The target is the bifunctional 3'-5' exonuclease/ATP-dependent helicase WRN-like protein from Montipora, or possibly one domain of it.

Target sequence: MADRFELLLKETMRSLKENGIKFMLKAEQKTAIRHLFEKKDLLAVLPTGYGKSLIFQLLVLLAKRAGNYASLLVITPLVSIINDHVMEVEAMNLTACNLAQKLGNLEDIEGGNFNVVYASAESVTDKRFLQSLKKNTTFSSSLVACVVDESHTVETWTGLRRISSGELVLTLFRLGGLLRPAGDKTSSNFLFAPSEFSLFSSLFSAKPVVMNGKSSHKFLIFR

Starting minibinder sequence: DKKLKKKIKRLEKTLDIMEEAINIDKKEIEDGDGDDDDEEVLKRFKYKYSKQKKKYLKLKKKL

In silico complex, binder last:
């Protein structure tokens, strides 16, 4: 018997193909998506260009097919490429926005208009946004995961940041708490792509999961 | 060895960042910007910090 994850994934992939969206799902991508679907935190180390965006895009699509509006928060230190990321998500027939452009009026985000919200370290630590997450809005109640992209840089970022590493780390810890309330309301997942992951293993109770023993695709996954 | 020294150095960086986060949270609570959830977050964060501090001290003794 196929399990629920395999069924939803097959239906989602078929629907994407029918809408002219084609891609090859790699074994490590599928393993990562299953891990997240099972409500586990993920600390992934993926080669450059391996397609980590597809992992969280499919997670959202699976959640939508399972009968829920689903949203996702992606935090990246690379502000200059956020608009490119929004375009990539839109190519998957999902909606996305740049949080920094919405801080003046969060109604569009709160109303559930975006499946993926991209944020910088600066925009995600803005108190207006954090207070919005504490409200019971369509967005906050449907948030299925928080993704920290390029997370190895949190400790070592220099230059363009206007916030400290401590501010960002505290915010990430608060987000984890908001995404994991008592009961069965929402679950939280963190997807990381670090070259060095000691800080995040300290903050999150993730265990390494060796995805395979093959040299080119060895990964550690922490919950 | 070099591996142990690198692990200790990484833990020192981790502890420094966690201490900064604790100090930021304390200041927000003192300034009245925090709420009851922020105090609970601080308590849980301090617990994580203490676990890492113990790990650091144990590894440092091996050096």

All structures and binding outcomes here are computed predictions, with no measured affinities behind them.

## R10L and E20S

Swapping R10L and E20S into the binder's first helix leaves predicted binding about the same, so the starting design remains the template, the best design so far. L10 still rests against target E196 but cannot form arginine's salt bridge. The short S20 gives up the hydrogen bonds that E20 makes to target S164 and the G166 backbone. The contacts do not explain why these losses are tolerated.

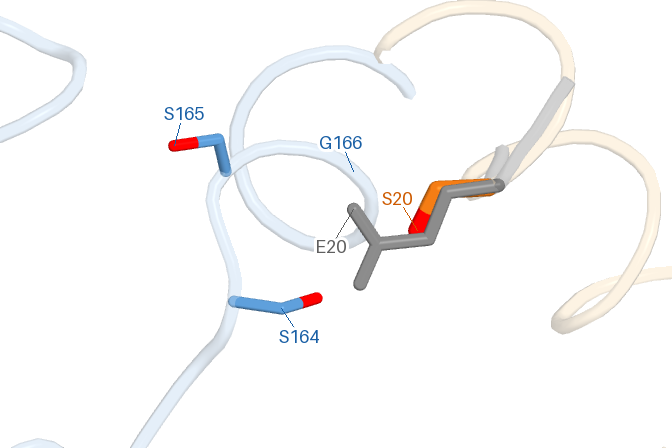
E20S near target S164, S165 and G166, with the old side chain gray, the new one orange and target residues blue. The close-ups each come from a single predicted structure, whose polar contacts are dashed; the discussion ignores those that don't recur across predictions.

## E28D, D33E and R44S

This mutant, with E28D, D33E and R44S, is predicted to bind about as well as the template and is not kept. D28 preserves the salt bridge to target R174, and S44 in the second helix still touches target F173. In the connecting loop, E33 loses the salt bridge to target K127.

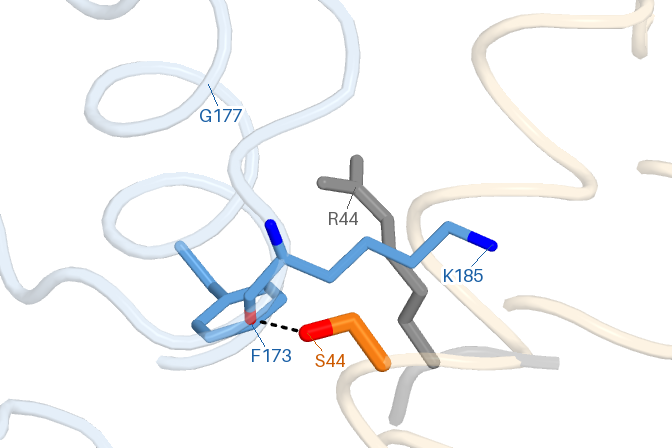
R44S with target F173, G177 and K185.

## D33E and Q52N

Pairing D33E with Q52N has little effect on predicted binding, and the template stays. The salt bridge to target K127 is again lost. In the second helix, the shorter amide of N52 lies against target S202 without glutamine's hydrogen bond. Neither polar contact appears essential here.

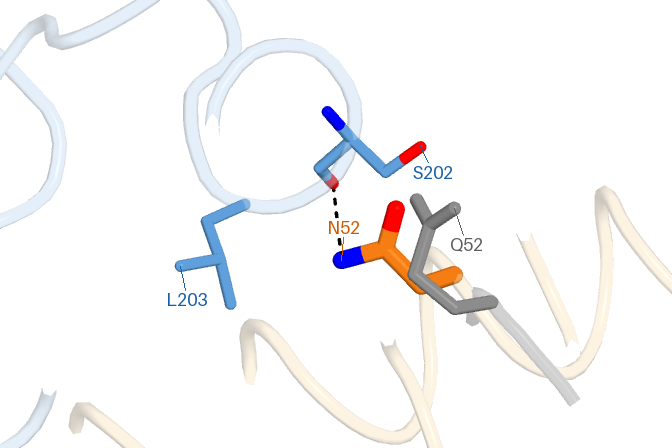
Q52N beside target S202 and L203.

## T14I

T14I leaves predicted binding essentially unchanged and is not adopted. Threonine in the first helix already touches target L199. The more hydrophobic isoleucine also reaches target S198, and binder M18 meets L199, but the added packing brings no evident benefit.

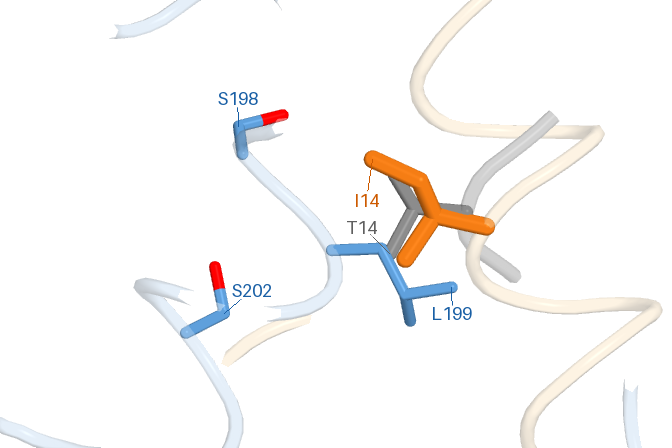
T14I with target S198, L199 and S202.

## E20N and I24Y

With E20N and I24Y, predicted binding again matches the template, which is retained. N20 lacks glutamate's hydrogen bonds. Y24 forms a hydrogen bond to target E167 but gives up isoleucine's packing against target G166 and L170. Target R174 changes salt-bridge partners, from binder D25 and E28 to D37. Gains and losses may offset each other.

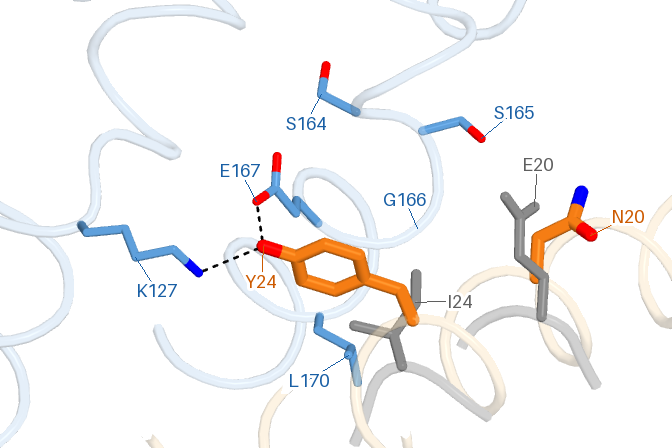
I24Y and E20N near target S164, G166, E167 and L170.

## D37F

D37F is predicted to strengthen binding greatly, and this mutant becomes the template. The aspartate, early in the second helix, has no stable contact with the target. Phenylalanine lies against target K134, R174, G177 and L178. Despite its positive charges, this patch offers nonpolar surface: a leucine, an exposed glycine and the hydrocarbon stems of lysine and arginine. Covering it with an aromatic ring probably accounts for the gain.

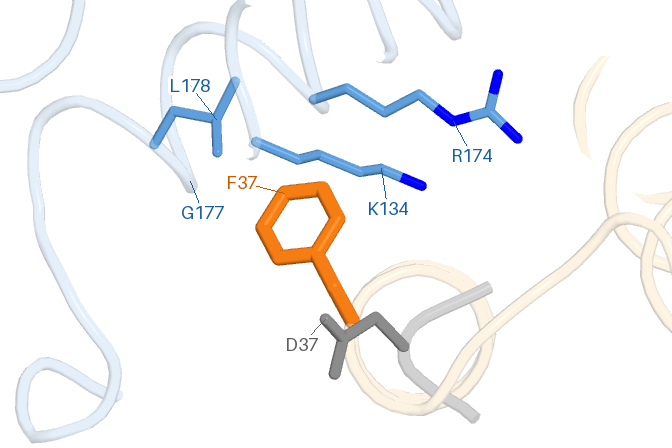
D37F among target K134, R174, G177 and L178.

## F45M and K55E

The mutant carrying F45M and K55E is predicted to bind better and replaces the template. In the second helix, F45 contacts target V169, F173 and L203, whereas the flexible M45 contacts L170 and F173. Binder A21 now reaches target V169 and binder K48 reaches F173, although K13 loses a salt bridge to target E155 and R44 leaves F173.

Methionine may let the helices settle more closely onto this hydrophobic surface. Residue 55 has no lasting target contact in either form, but its charge reversal could still matter, so neither swap can take sole credit.

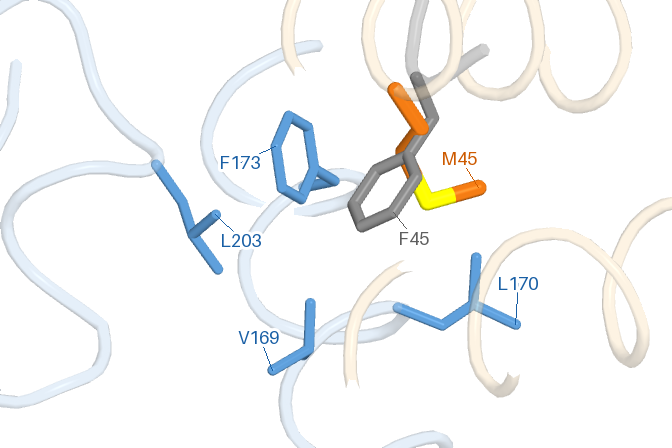
F45M with target V169, L170, F173 and L203.

## A21E

A21E is predicted to weaken binding severely and is discarded. The alanine methyl group on the first helix fits against target G166, V169 and L170. With glutamate, no reliable bound arrangement emerges. The site probably has too little room for a long side chain and too little polarity for a buried charge.

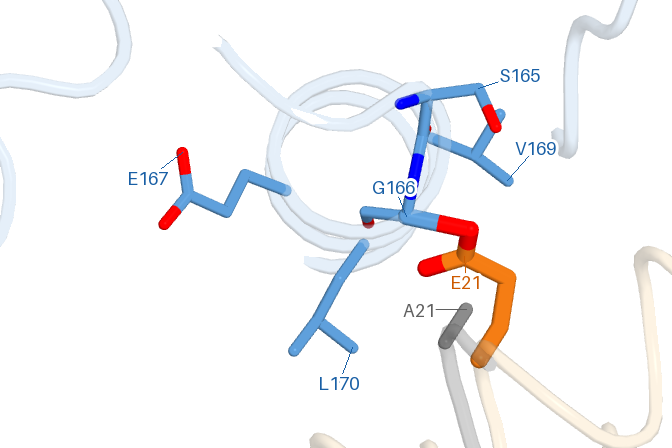
A21E with target residues including G166, V169 and L170.

## E20P and Q52N

Together, E20P and Q52N are predicted to bind worse, so the template stands. P20 only grazes target G166 and loses glutamate's hydrogen bonds; proline may also disturb the first helix. N52 keeps a hydrogen bond to the backbone of target S202 but loses the one to its side chain. Because Q52N was tolerated earlier, proline is the likelier cause, though it is not tested alone.

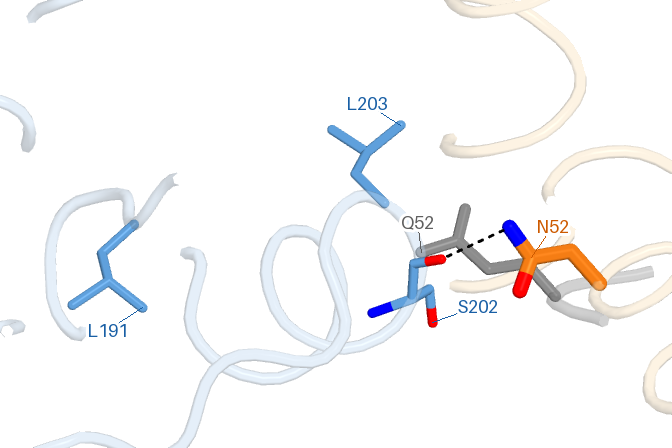
Q52N with target L191, S202 and L203.

## E20L, A21Y and E55S

Combining E20L, A21Y and E55S is predicted to weaken binding sharply, and the mutant is dropped. It has no dependable bound structure from which to read contacts. Leucine cannot reproduce the hydrogen bonds of E20, and tyrosine is probably too bulky for alanine's place against target G166, V169 and L170. E55 has no steady contact to lose, but the effects cannot be separated.

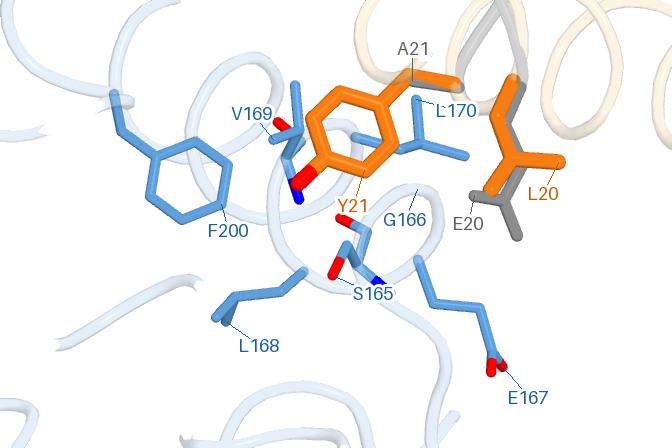
A21Y and E20L, laid onto the template's pose, near target G166, V169 and L170.

## E20Q

The single swap E20Q is predicted to bind far worse and is rejected. Glutamine is similar in size to glutamate, yet it loses the hydrogen bonds to target S164 and the G166 backbone and only skims these residues. A carboxylate is well suited to accepting bonds from a serine hydroxyl and a backbone NH.

However, mutants with serine or asparagine here lost the same bonds on the starting design without a predicted penalty. The present template may depend more on E20, or the accompanying swaps may have compensated. The contacts alone do not settle this.

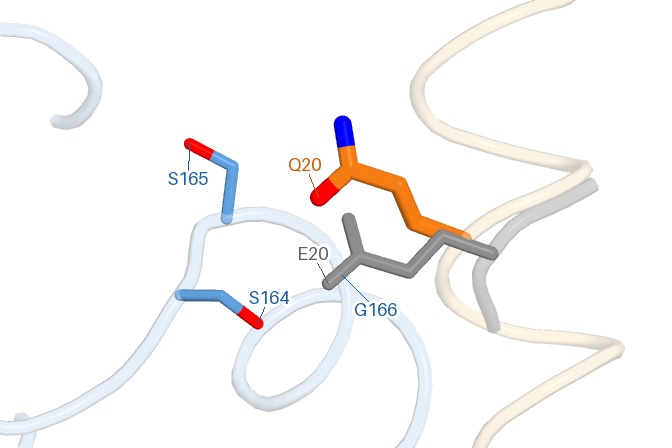
E20Q beside target S164, S165 and G166.

## D25S, R44W and Q52N

D25S, R44W and Q52N are jointly predicted to strengthen binding, and all three pass into the template. R44 sits near the like charge of target R180, whereas W44 is neutral and packs against target F173. S25 keeps contact with target L170 but loses the salt bridge to R174. N52 retains the hydrogen bond to the target S202 backbone, and binder K13 regains its salt bridge to target E155. Relief of repulsion and aromatic packing are plausible contributors, but no swap is isolated.

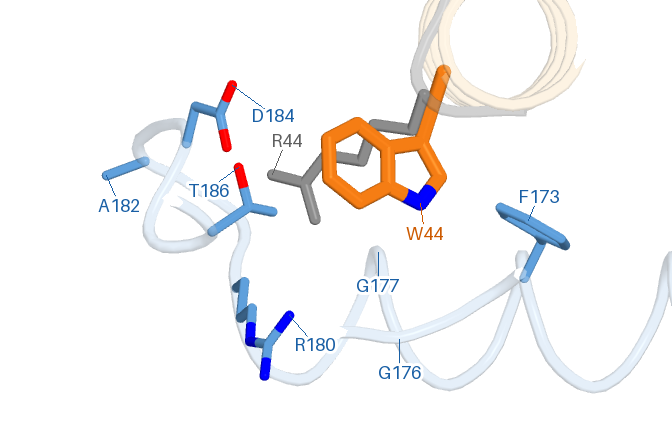
R44W with target residues including F173, G177 and R180.

## T14I, V41I and W44R

Introducing T14I, V41I and W44R makes little difference to predicted binding, so the template is unchanged. I14 adds target S202 to its contact with L199, and I41 touches target F173 and R174 just as valine does. The restored R44 now lies on F173 and hydrogen-bonds to the backbone of target R180, while binder D38 loses its salt bridge to R174. Tryptophan therefore seems dispensable, at least alongside these isoleucines.

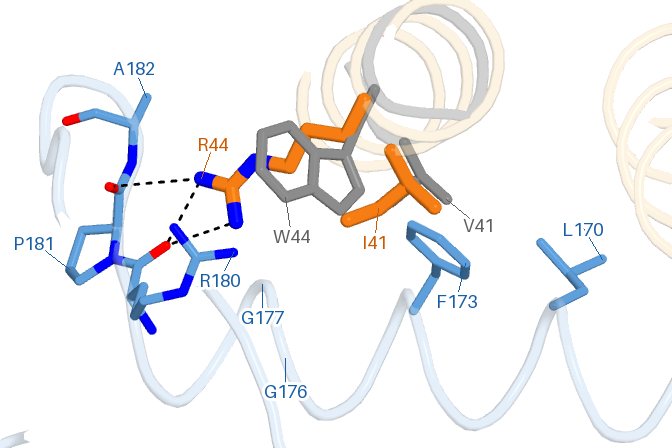
W44R and V41I near target L170, F173, G177 and R180.

## A21P

A21P is predicted to weaken binding and is not carried forward. Proline contacts the same target residues as alanine: G166, V169 and L170. Nearby, however, binder I17 loses target S165 and V169, and binder K48 loses F173, despite a new salt bridge between binder E28 and target K127. Proline is compact enough to fit, but it lacks a backbone NH and may distort the helix.

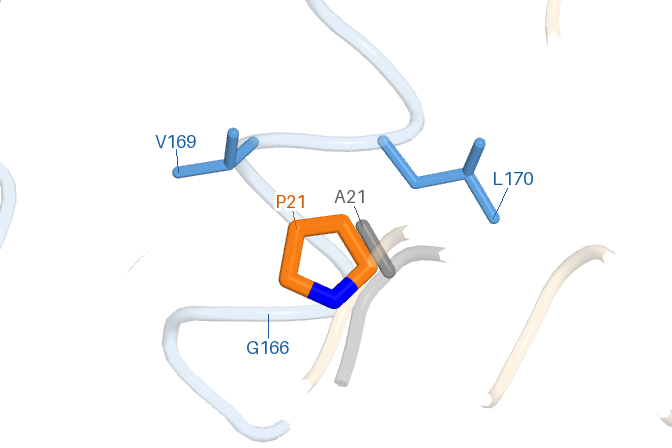
A21P against target G166, V169 and L170.

## R10L, V41I and K48E

The R10L, V41I and K48E mutant is predicted to bind comparably to the template and is set aside. L10 keeps contact with target S198 but not S195, and I41 again matches valine's contacts. E48 still touches target F173 and adds F204, while binder W44 reaches target F190 and F204. This wider aromatic contact yields no net predicted gain.

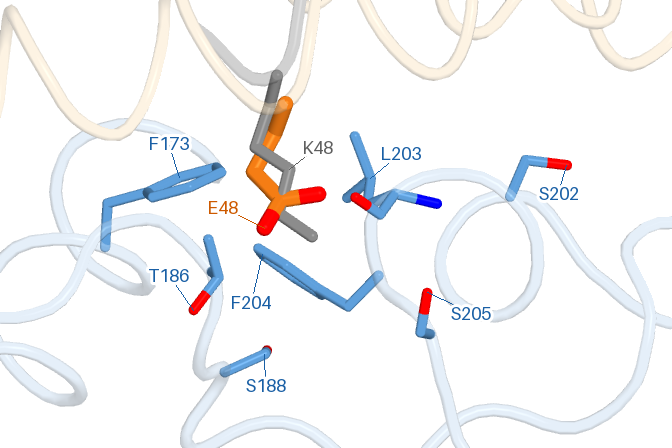
K48E with target residues including F173, L203 and F204.

## E20D, A21N and I24V

E20D, A21N and I24V together are predicted to bind much worse, and the template is kept. No credible complex is obtained. The swaps all face the area around target G166: aspartate shortens the reach of E20, asparagine puts a larger polar group in alanine's place, and valine offers less surface than I24 for target E167 and L170. Crowding at position 21 would agree with the glutamate and tyrosine mutants, but any of these swaps may contribute.

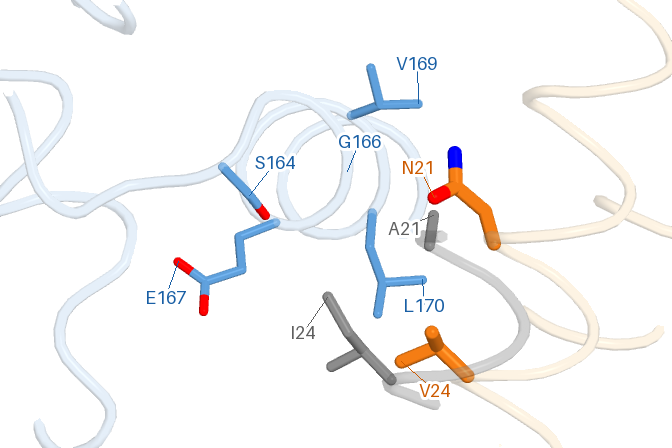
A21N and I24V near target G166, E167, V169 and L170.

## Final design

The best design carries D25S, D37F, R44W, F45M, Q52N and K55E. It is predicted to bind far better than the starting design, with a confidently modelled interface.

Final sequence: DKKLKKKIKRLEKTLDIMEEAINISKKEIEDGDGDDFDEEVLKWMKYKYSKNKKEYLKLKKKL

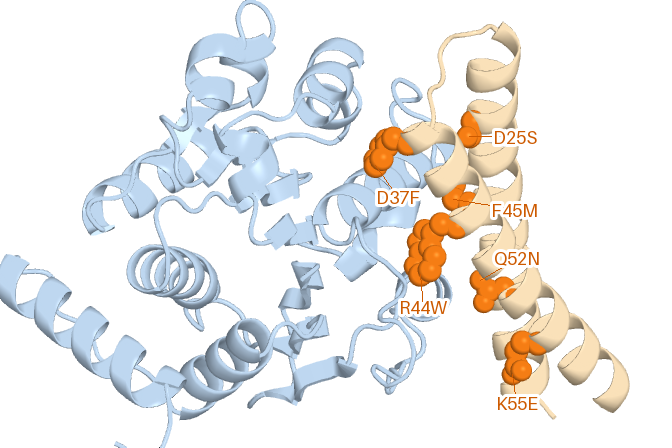
The final complex, with the target pale blue, the binder pale orange and side chains that differ from the start shown as orange spheres.

The predictions favor a binder that covers the target's hydrophobic surface at V169, L170 and F173 and extends to L178. An aromatic ring at binder position 37, against target K134, R174, G177 and L178, gives the clearest predicted gain. Nonpolar side chains at 17, 18, 24, 41 and 45 supply the central packing, with methionine at 45 favored in combination with E55.

Binder position 21 is best left as alanine, and position 20 as glutamate, hydrogen-bonded to target S164 and the G166 backbone. Around this core, binder E28, D35 and D38 pair with target K134 or R174, and binder K13 pairs with target E155, though these salt bridges are not tested individually. Positions 10, 14, 44, 48 and 52 appear more permissive, and extra hydrophobic contact at 14 brings no predicted gain. The changes to avoid are bulky, polar or charged side chains at 21, proline at 20 or 21, and even the conservative replacement of E20 by glutamine.